Target, alkaline-shock protein from Erysipelotrichaceae: MAQEYIAMNTKEKGLVALSTEVFSSIAAVCVEEDQAVELADKKAFKNAIQSKVVNDRLHIIVNVKVKYNSNVPDVASNLQRKIYENIKHMCDIEPEEIDIRVIGFDFKE
Starting antibody Fv, heavy chain (HC) then light chain (LC): VH: QVQLVQSGAEVKKPGSSVKVSCKASGGTFNSYESSWVRQAPGQGLEWMGSIDFILDTANYAQKFQGRVTITADESTSTAYMELSSLRSEDTAVYYCARIQYLFFLHWGQGTLVTVSS VL: DIQMTQSPSSVSASVGDRVTITCRASQGINHDVNWYQQKPGKAPKLLIYAANTLWSGVPSRFSGSGSGTDFTLTISSLQPEDFATYYCQQFDSGYTFGQGTKVEIK

A model of the two together, with the target as the first chain:
């Protein structure tokens, strides 16, 4: 059974848990700011991004379309790096894996 | 670099089942989809199905629905393909592959399965 | 399922020749075609993705073109190491491979 949260220790009191939806929201912002990609489902980011905790390790799946004629490995690697860095910076969590899934190409422009 | 190593060749009788394993090593990229493609002697490539390691969901080509079962063990980075009710036309080399960016980028060495009486 | 039909089934050519392989989809698939090279006893290797984009490390003598239903792989100057079978593969809906084109060097 996959966890819906990841636990954090705070220096003040007790334990704080972060919903996996926090990580999906951070990933969605990274995609919105990247001009070479778009989420597979623009109306419902939850459908395009799935965050799952397995054995206390964060896994993120991001489904995107890539701008036609882009270098796909470079675009994916850059997006992956941005998501990793933002989650680490904002949440002090190191994702186990970030899977950028290219589900198609955007032929506009 | 990701390396996919498959289990060894098998000889099977018609009506039986075969289960082929595929272990990933040498680093894990963000590729969570393991796929199976077979190739009969002198024939082309035929996609059979795939499994998502994280979502633990499998999808099958219509031709193989009902006869193929693809499973995965994330803890060992190993995928399995089991084909039942074997017939002589199932004689083929079975490849595992990892799909990345809609591409079949990483392939195993292939497993020859021979179905004969 | 989307069917991919390749032609020719085989071609015999000399080193230095220009070789053209075509692939036709049973319905429009935009640019959703990849090309692979397979040598005997080996797994396929990606050459071109999304109809026209060369994969990293692939020699520039390989090129791809087409959209909709008709796609072409071209080898501008055949080399001895290009003796292989070539496959197109669509990714518009599921995955389907063409039947392959064997390139033989005279």
């Amino acid at each position: 059974m996959a966890q819906e949260y990841i636990a954090m220790n705070t220096k003040e009191k007790g334990l704080v848990a972060l919903s996996t939806e926090v990580f999906s929201s951070i990933a969605a912002v990274c995609v919105e700011e990247d001009q070479a990609v778009e989420l597979a489902d623009k109306k419902a980011f939850k459908n395009a991004i799935q965050s799952k905790v397995v054995n206390d390790r964060l896994h993120i799946i991001v489904n995107v379309k890539v701008k036609y004629n882009s270098n796909v490995p470079d675009v994916a690697s850059n997006l992956q790096r941005k998501i990793y860095e933002n989650i680490k910076h904002m949440c002090d969590i190191e994702p186990e894996e970030i899977d950028i899934r290219v589900i198609g190409f955007d032929f506009k422009e | 670099q990701v390396q996919l190593v498959q289990s060894g060749a098998e000889v099977k009788k018609p009506g039986s089942s075969v289960k082929v394993s595929c272990k990933a090593s040498g680093g894990t990229f963000n590729s969570y989809e393991s796929s199976w493609v077979r190739q009969a002697p002198g024939q082309g490539l035929e996609w059979m199905g795939s499994i998502d390691f994280i979502l633990d969901t499998a999808n099958y080509a219509q031709k193989f629905q009902g006869r193929v079962t693809i499973t995965a063990d994330e803890s060992t980075s190993t995928a399995y393909m089991e084909l039942s009710s074997l017939r002589s036309e199932d004689t083929a080399v079975y490849y595992c592959a990892r799909i990345q960016y809609l591409f079949f980028l990483h392939w195993g060495q292939g497993t020859l399965v021979t179905v004969s009486s | 399922d989307i069917q991919m039909t390749q032609s020719p089934s085989s071609v015999s050519a000399s080193v230095g020749d220009r070789v053209t392989i075509t692939c036709r989809a049973s319905q429009g698939i935009n640019h959703d075609v990849n090309w692979y090279q397979q040598k005997p006893g080996k797994a396929p290797k990606l050459l071109i993705y999304a109809a026209n984009t060369l994969w990293s490390g692939v020699p520039s003598r390989f090129s791809g073109s087409g959209s909709g239903t008709d796609f072409t792989l071209t080898i501008s100057s055949l080399q001895p190491e290009d003796f292989a079978t070539y496959y197109c593969q669509q990714f518009d809906s599921g995955y389907t491979f063409g039947q392959g084109t064997k390139v033989e060097i005279k």

Numbering runs sequentially along each chain. Binder residues carry the tag HC or LC; the others belong to the target. Every structure and every binding verdict here is computed, not measured.

The site joins several surfaces. Strands offer charged Lys52, Glu97, Asp99 and Arg101 beside Ile61. A helix presents Val72, Pro73 and Ala76. Around them lie the loop from Tyr68 to Asn71 and two aromatics, Phe105 and Phe107. In the starting design, HC mostly covers the strands and helix, while LC covers the loop, the aromatics and the helix's near end.

## LC Tyr49 and Asn52

What's the binding outcome of LC Y49N/N52F? LC Tyr49 rests against Val72 and hydrogen-bonds to the backbone of Ser70 and Val72. LC Asn52 hydrogen-bonds to Tyr68.

A reduction, by prediction, so the starting design remains the running best. The model finds no reliable placement for either new residue. Asn is probably too small to replace Tyr's ring, and Phe cannot make Asn's side-chain hydrogen bond; the pair doesn't show which matters more.

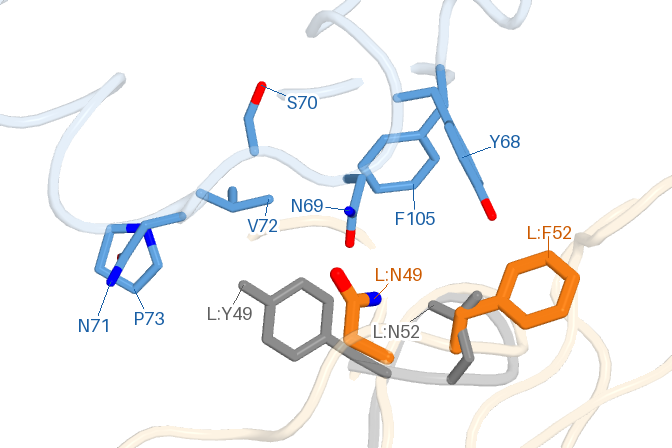
LC Y49N/N52F near target Tyr68, Asn69, Ser70, Asn71, Val72, Pro73 and Phe105, with old side chains gray, new ones orange and target residues blue. Each close-up shows one of several predicted models, with close polar atoms joined by dashes; the text follows the consensus of the predictions, so the two can differ.

## HC Phe29, Asn30, Asp52 and Ile54

Does the binder bind the target better with HC F29Y/N30D/D52R/I54F? HC Phe29 and Asn30 only graze the strands at Glu97. HC Asp52 forms a salt bridge with Arg101. HC Ile54 covers Lys52, His59 and Ile61, and its backbone hydrogen-bonds to Lys52.

No, about the same is predicted, and the running best stands. HC Arg52 now sits near Arg101, like charge facing like, and HC Phe54 loses His59 and the backbone bond. Against that, HC Tyr29 settles on Glu97 and the backbone of HC Ser31 bonds to Arg101. Gains and losses may roughly cancel.

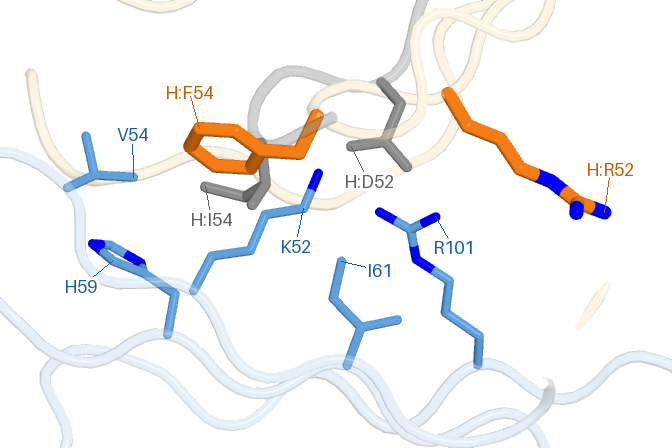
HC I54F and D52R, with target Lys52, Val54, His59, Ile61 and Arg101.

## HC Ser31 and Tyr101

Any binding penalty from HC S31Y/Y101W? HC Ser31 merely brushes Asp99. HC Tyr101 lies across Val72, Pro73, Ala76 and Val102.

None is predicted; it's a bonus, and this design becomes the running best. HC Tyr31 reaches His59, Glu97 and Asp99, with a hydrogen bond to His59 and a backbone one to Arg101. HC Trp101 keeps the whole hydrophobic patch and adds a hydrogen bond to the backbone of Ile100. Larger aromatics plausibly suit both places, though the two mutations share the credit.

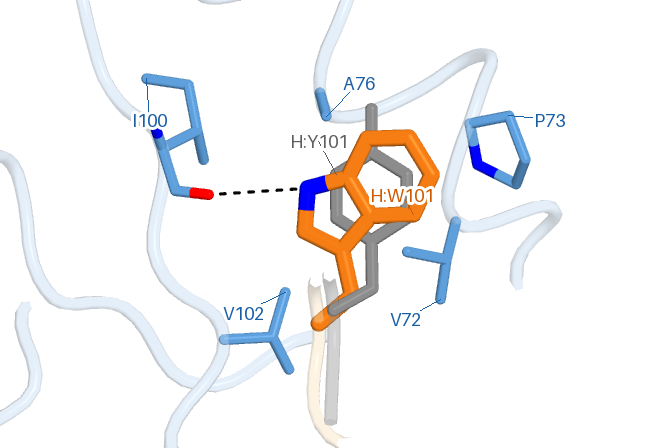
HC Y101W, with target Val72, Pro73, Ala76, Ile100 and Val102.

## LC Trp55

Does LC W55L undermine what the running best already does well against the target? LC Trp55 covers Pro73, at the helix.

Yes, the prediction is that it undermines it, and LC Trp55 stays. LC Leu55 scarcely reaches Pro73, and a new backbone hydrogen bond from LC Ala50 to Tyr68 doesn't make up for that. With only one mutation made, the likely reason is lost contact area: Leu is smaller than Trp.

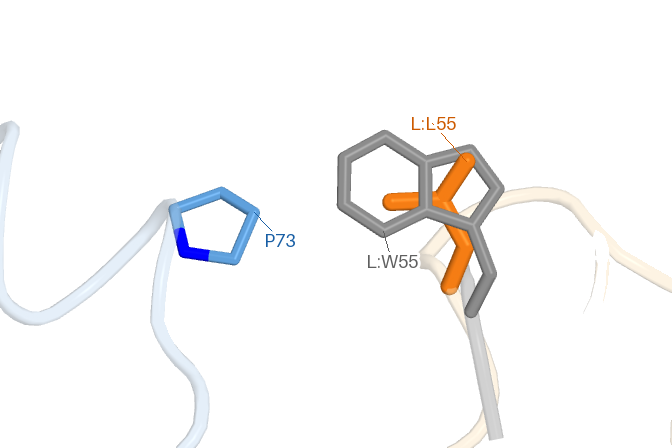
LC W55L, with target Pro73.

## HC Tyr32 and Phe103, LC Asn30 and Asp92

What's the binding outcome of HC Y32H/F103M with LC N30E/D92K? HC Tyr32 grazes Glu97, Asp99 and Arg101, and HC Phe103 sits on Val72 and Phe105. LC Asn30 lies against Phe107, while LC Asp92 has no steady contact.

An improvement is predicted, and all four mutations carry forward. Yet the contacts barely account for it: HC His32 touches only Asp99, HC Met103 keeps Val72 but drops Phe105, LC Glu30 still covers Phe107, and LC Lys92 touches nothing steadily. No single mutation can be credited.

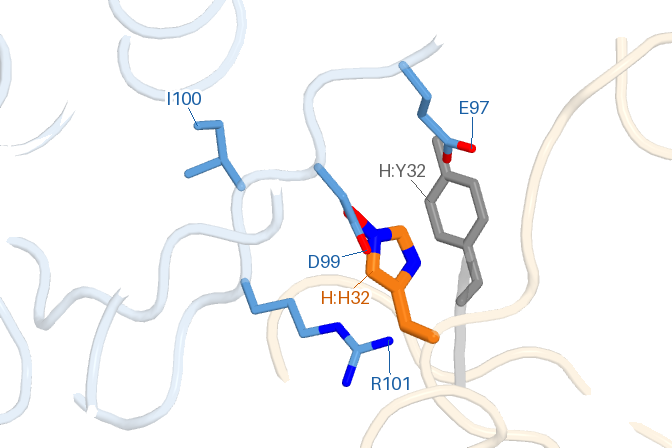
HC Y32H, with target Glu97, Asp99, Ile100 and Arg101.

## HC Asn30 and Trp101

Does the binder bind the target better with HC N30S/W101Y? HC Asn30 has no steady contact. HC Trp101 holds the Val72, Pro73, Ala76 and Val102 patch and bonds to the backbone of Ile100.

No, much worse is predicted, so HC Trp101 is kept. HC Tyr101 still covers the patch but loses the Ile100 bond. LC Tyr49 and Asn52 each lose a hydrogen bond too, to the Val72 backbone and to Asn69. Losing polar contacts while the packing survives is a likely cause, though HC N30S came along.

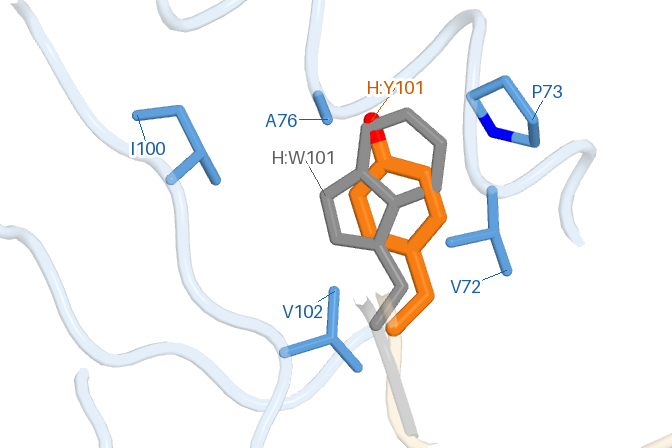
HC W101Y, with target Val72, Pro73, Ala76, Ile100 and Val102.

## HC Trp101 and Leu102, LC Tyr49 and Ala50

Any binding penalty from HC W101I/L102V with LC Y49F/A50F? Besides the contacts of HC Trp101 and LC Tyr49 already described, HC Leu102 covers Val102 and Ile103, and LC Ala50 touches Phe105.

Yes, a heavy penalty is predicted, and the running best is unchanged. None of the new residues gets a trustworthy placement. Ile has no aromatic ring and Phe lacks Tyr's hydroxyl, so lost contacts are a fair guess, but the four can't be separated.

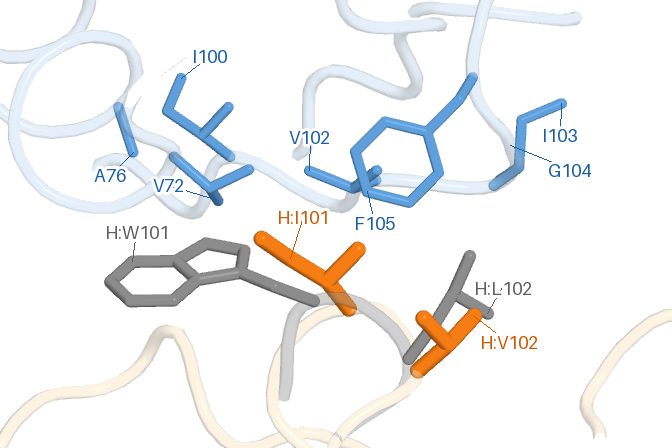
HC W101I and L102V laid onto the earlier design's pose, with target Val72, Ala76, Ile100, Val102, Ile103, Gly104 and Phe105.

## HC Phe29, Asp52 and Ile54, LC Thr53

Does HC F29I/D52R/I54M with LC T53H undermine what the running best already does well against the target? HC Phe29 grazes Glu97, HC Asp52 pairs with Arg101, HC Ile54 now covers Ile61 and Arg101, and LC Thr53 brushes Asn69 and Ser70.

Yes, it is predicted to undermine it badly, and nothing is carried forward. HC Arg52 and Ile29 make no steady contact. HC Met54 covers Lys52 and Ile61. LC His53 gains a bond to the Ser70 backbone, but LC Tyr49 loses its own there and LC Asn52 loses Asn69. The missing salt bridge probably contributes, though D52R came out level in other company.

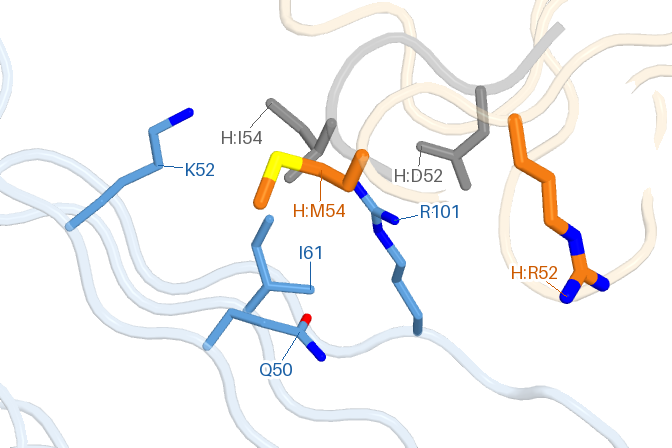
HC I54M and D52R, with target Gln50, Lys52, Ile61 and Arg101.

## HC His32 and LC Asp32

What's the binding outcome of HC H32Y with LC D32L? HC His32 grazes Asp99; LC Asp32 grazes Phe105 and Phe107.

A reduction is predicted, and both old residues stay. HC Tyr32 loses its steady contact, while LC Leu32 still only grazes the two aromatics. These small changes don't really explain the result.

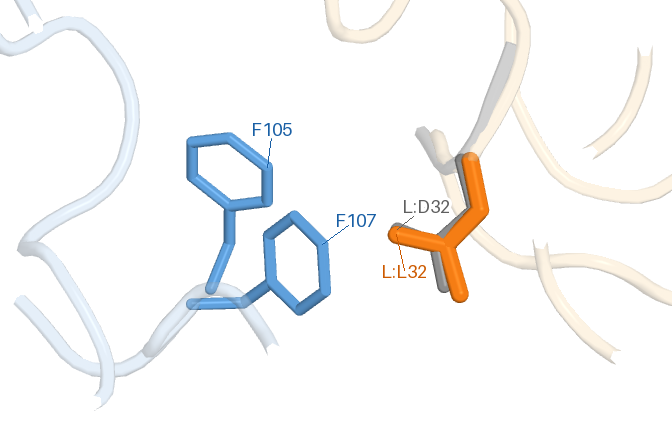
LC D32L, with target Phe105 and Phe107.

## LC Asp32

Does the binder bind the target better with LC D32G alone? LC Asp32 still just brushes Phe105 and Phe107.

Yes, better is the prediction, and LC Gly32 joins the running best. It touches only Phe107, but HC Leu102 shifts from Val102 onto Gly104 and Phe105. Removing the side chain may make room for that shift, which a bulky Leu would not.

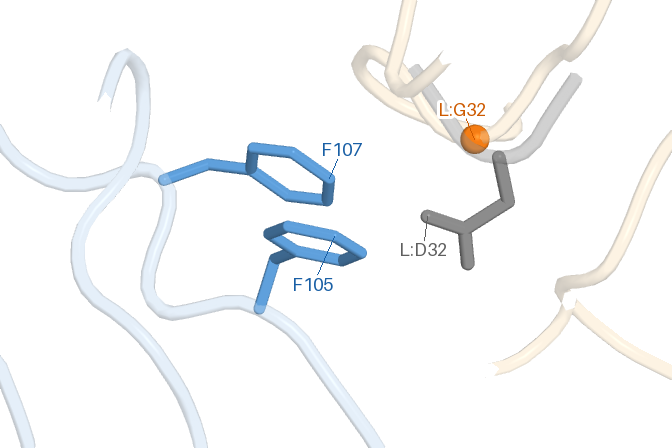
LC D32G, with target Phe105 and Phe107.

## HC Leu102 and LC Tyr49

Any binding penalty from HC L102P with LC Y49L? HC Leu102 now covers Ile103, Gly104 and Phe105. LC Tyr49 retains Val72 and its bonds to the Ser70 and Val72 backbones.

Yes, a large one is predicted, and the running best holds. Neither new residue has a dependable placement. Leu cannot form Tyr's side-chain hydrogen bonds, and Pro's rigidity may disturb the HC loop; the two effects remain entangled.

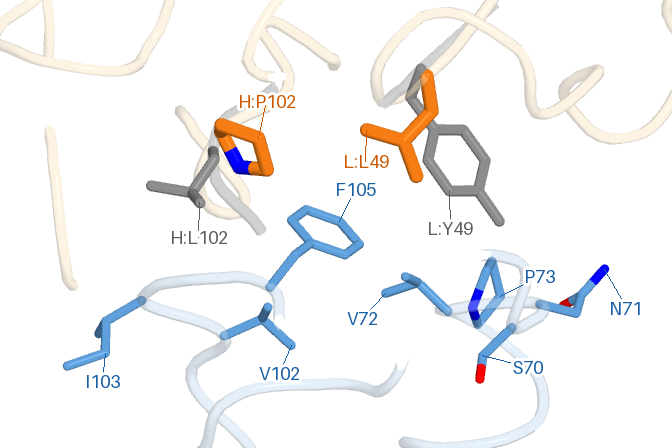
LC Y49L and HC L102P laid onto the earlier design's pose, with target Ser70, Asn71, Val72, Pro73, Val102, Ile103 and Phe105.

## LC Phe91

Does LC F91W undermine what the running best already does well against the target? LC Phe91 sits on Phe105.

Yes, the model expects it to undermine it, so LC Phe91 remains. LC Trp91 covers Gly104 as well as Phe105, but HC Leu102 gives up both and returns to Val102. The larger ring probably crowds out its neighbor.

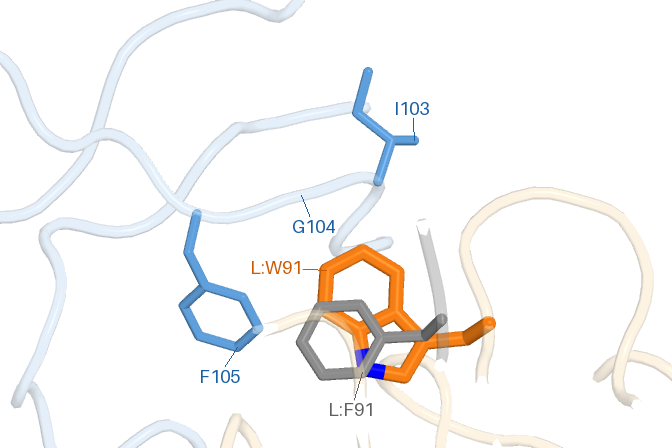
LC F91W, with target Ile103, Gly104 and Phe105.

## HC Ile54 and Trp101, LC His31 and Asn52

What's the binding outcome of HC I54S/W101F with LC H31V/N52Y? HC Ile54 and Trp101 keep the contacts already described. LC His31 bonds to Tyr68 and covers it and Phe107; LC Asn52 bonds to Tyr68 and Asn69.

A reduction is predicted, and none of the four is kept. HC Phe101 holds the hydrophobic patch without the Ile100 bond. LC Val31 loses Tyr68, and LC Tyr52 touches Tyr68 without hydrogen bonds. HC Ser54 does gain one to Arg101. The net loss of polar contacts is a reasonable explanation, shared among the mutations.

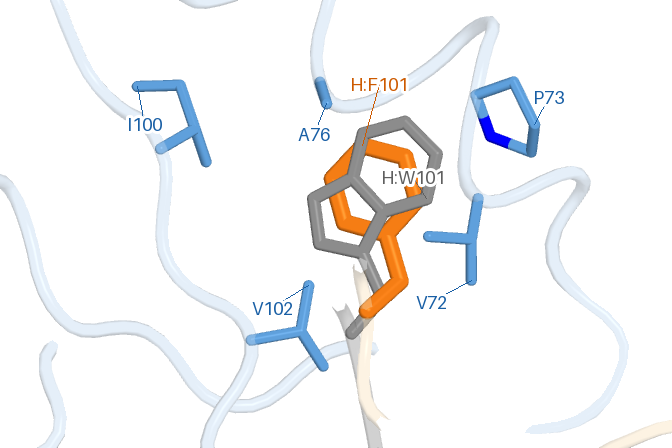
HC W101F, with target Val72, Pro73, Ala76, Ile100 and Val102.

## HC Leu55 and Leu102, LC His31 and Ala50

Does the binder bind the target better with HC L55R/L102P and LC H31K/A50S? HC Leu55 grazes Arg101, HC Leu102 covers Ile103, Gly104 and Phe105, LC His31 serves Tyr68 and Phe107, and LC Ala50 meets Phe105.

No, far worse is predicted, and the running best stays put. No new residue is placed with confidence. HC Arg55 would bring positive charge near Arg101, a plausible handicap, but one among four mutations.

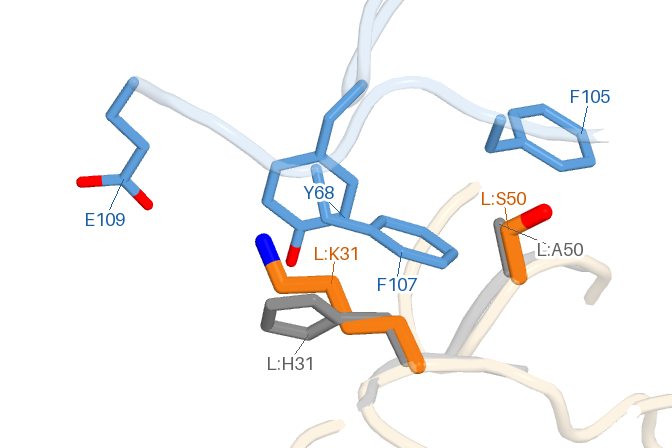
LC H31K and A50S laid onto the earlier design's pose, with target Tyr68, Phe105, Phe107 and Glu109.

## HC Phe53

Any binding penalty from HC F53L? HC Phe53 has no steady contact with the target.

None is predicted; it's a bonus, and HC Leu53 is carried forward. It touches nothing steadily either. HC Tyr31 gains Lys52 and LC Phe91 gains Phe107, but how a smaller residue at HC 53 would bring this about isn't clear from the contacts.

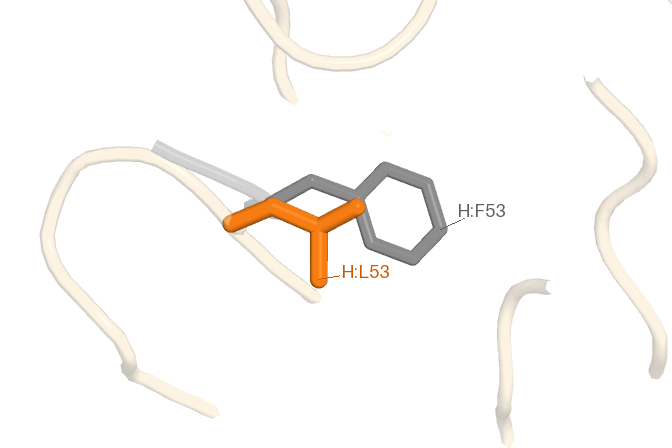
HC F53L, with no target residue close enough to be drawn.

## What this target wants

The last running best is the overall best, predicted to bind far better than the start. It carries HC S31Y/Y32H/F53L/Y101W/F103M and LC N30E/D32G/D92K.

Final design, HC then LC: VH: QVQLVQSGAEVKKPGSSVKVSCKASGGTFNYHESSWVRQAPGQGLEWMGSIDLILDTANYAQKFQGRVTITADESTSTAYMELSSLRSEDTAVYYCARIQWLMFLHWGQGTLVTVSS VL: DIQMTQSPSSVSASVGDRVTITCRASQGIEHGVNWYQQKPGKAPKLLIYAANTLWSGVPSRFSGSGSGTDFTLTISSLQPEDFATYYCQQFKSGYTFGQGTKVEIK

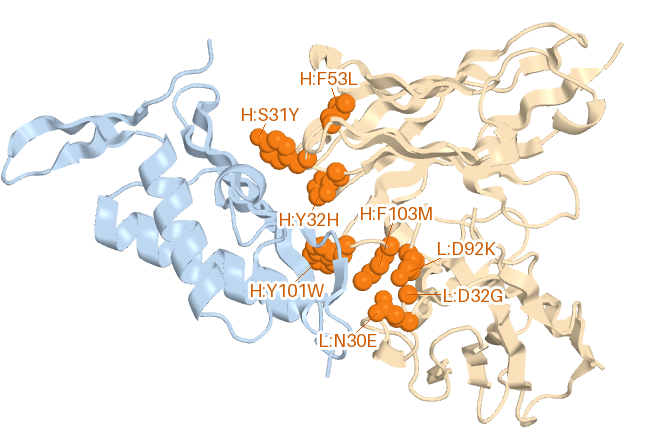
The whole final complex, target pale blue and binder pale orange, with side chains that differ from the start as orange spheres.

The predictions favor a broad aromatic at HC 101 that covers Val72, Pro73, Ala76 and Val102 and also bonds to the Ile100 backbone. Trp does both; Tyr and Phe keep only the packing, and every replacement of Trp fared worse, always in company. Tyr at HC 31 suits the strands around His59, and Asp at HC 52 suits Arg101, though Arg there once came out level. HC 102 favors Leu: Val and Pro appeared only in designs that fell far behind.

On LC, the clearest lessons come from single mutations: Trp at 55 for Pro73, Phe rather than Trp at 91 for Phe105, and Gly at 32. Tyr49, His31 and Asn52 supply hydrogen bonds around Tyr68 to Val72, and every design that replaced one of them was predicted worse, never in isolation. What to avoid, then, is trading these polar contacts for purely greasy ones, adding positive charge beside Arg101, or crowding the pocket near Phe105.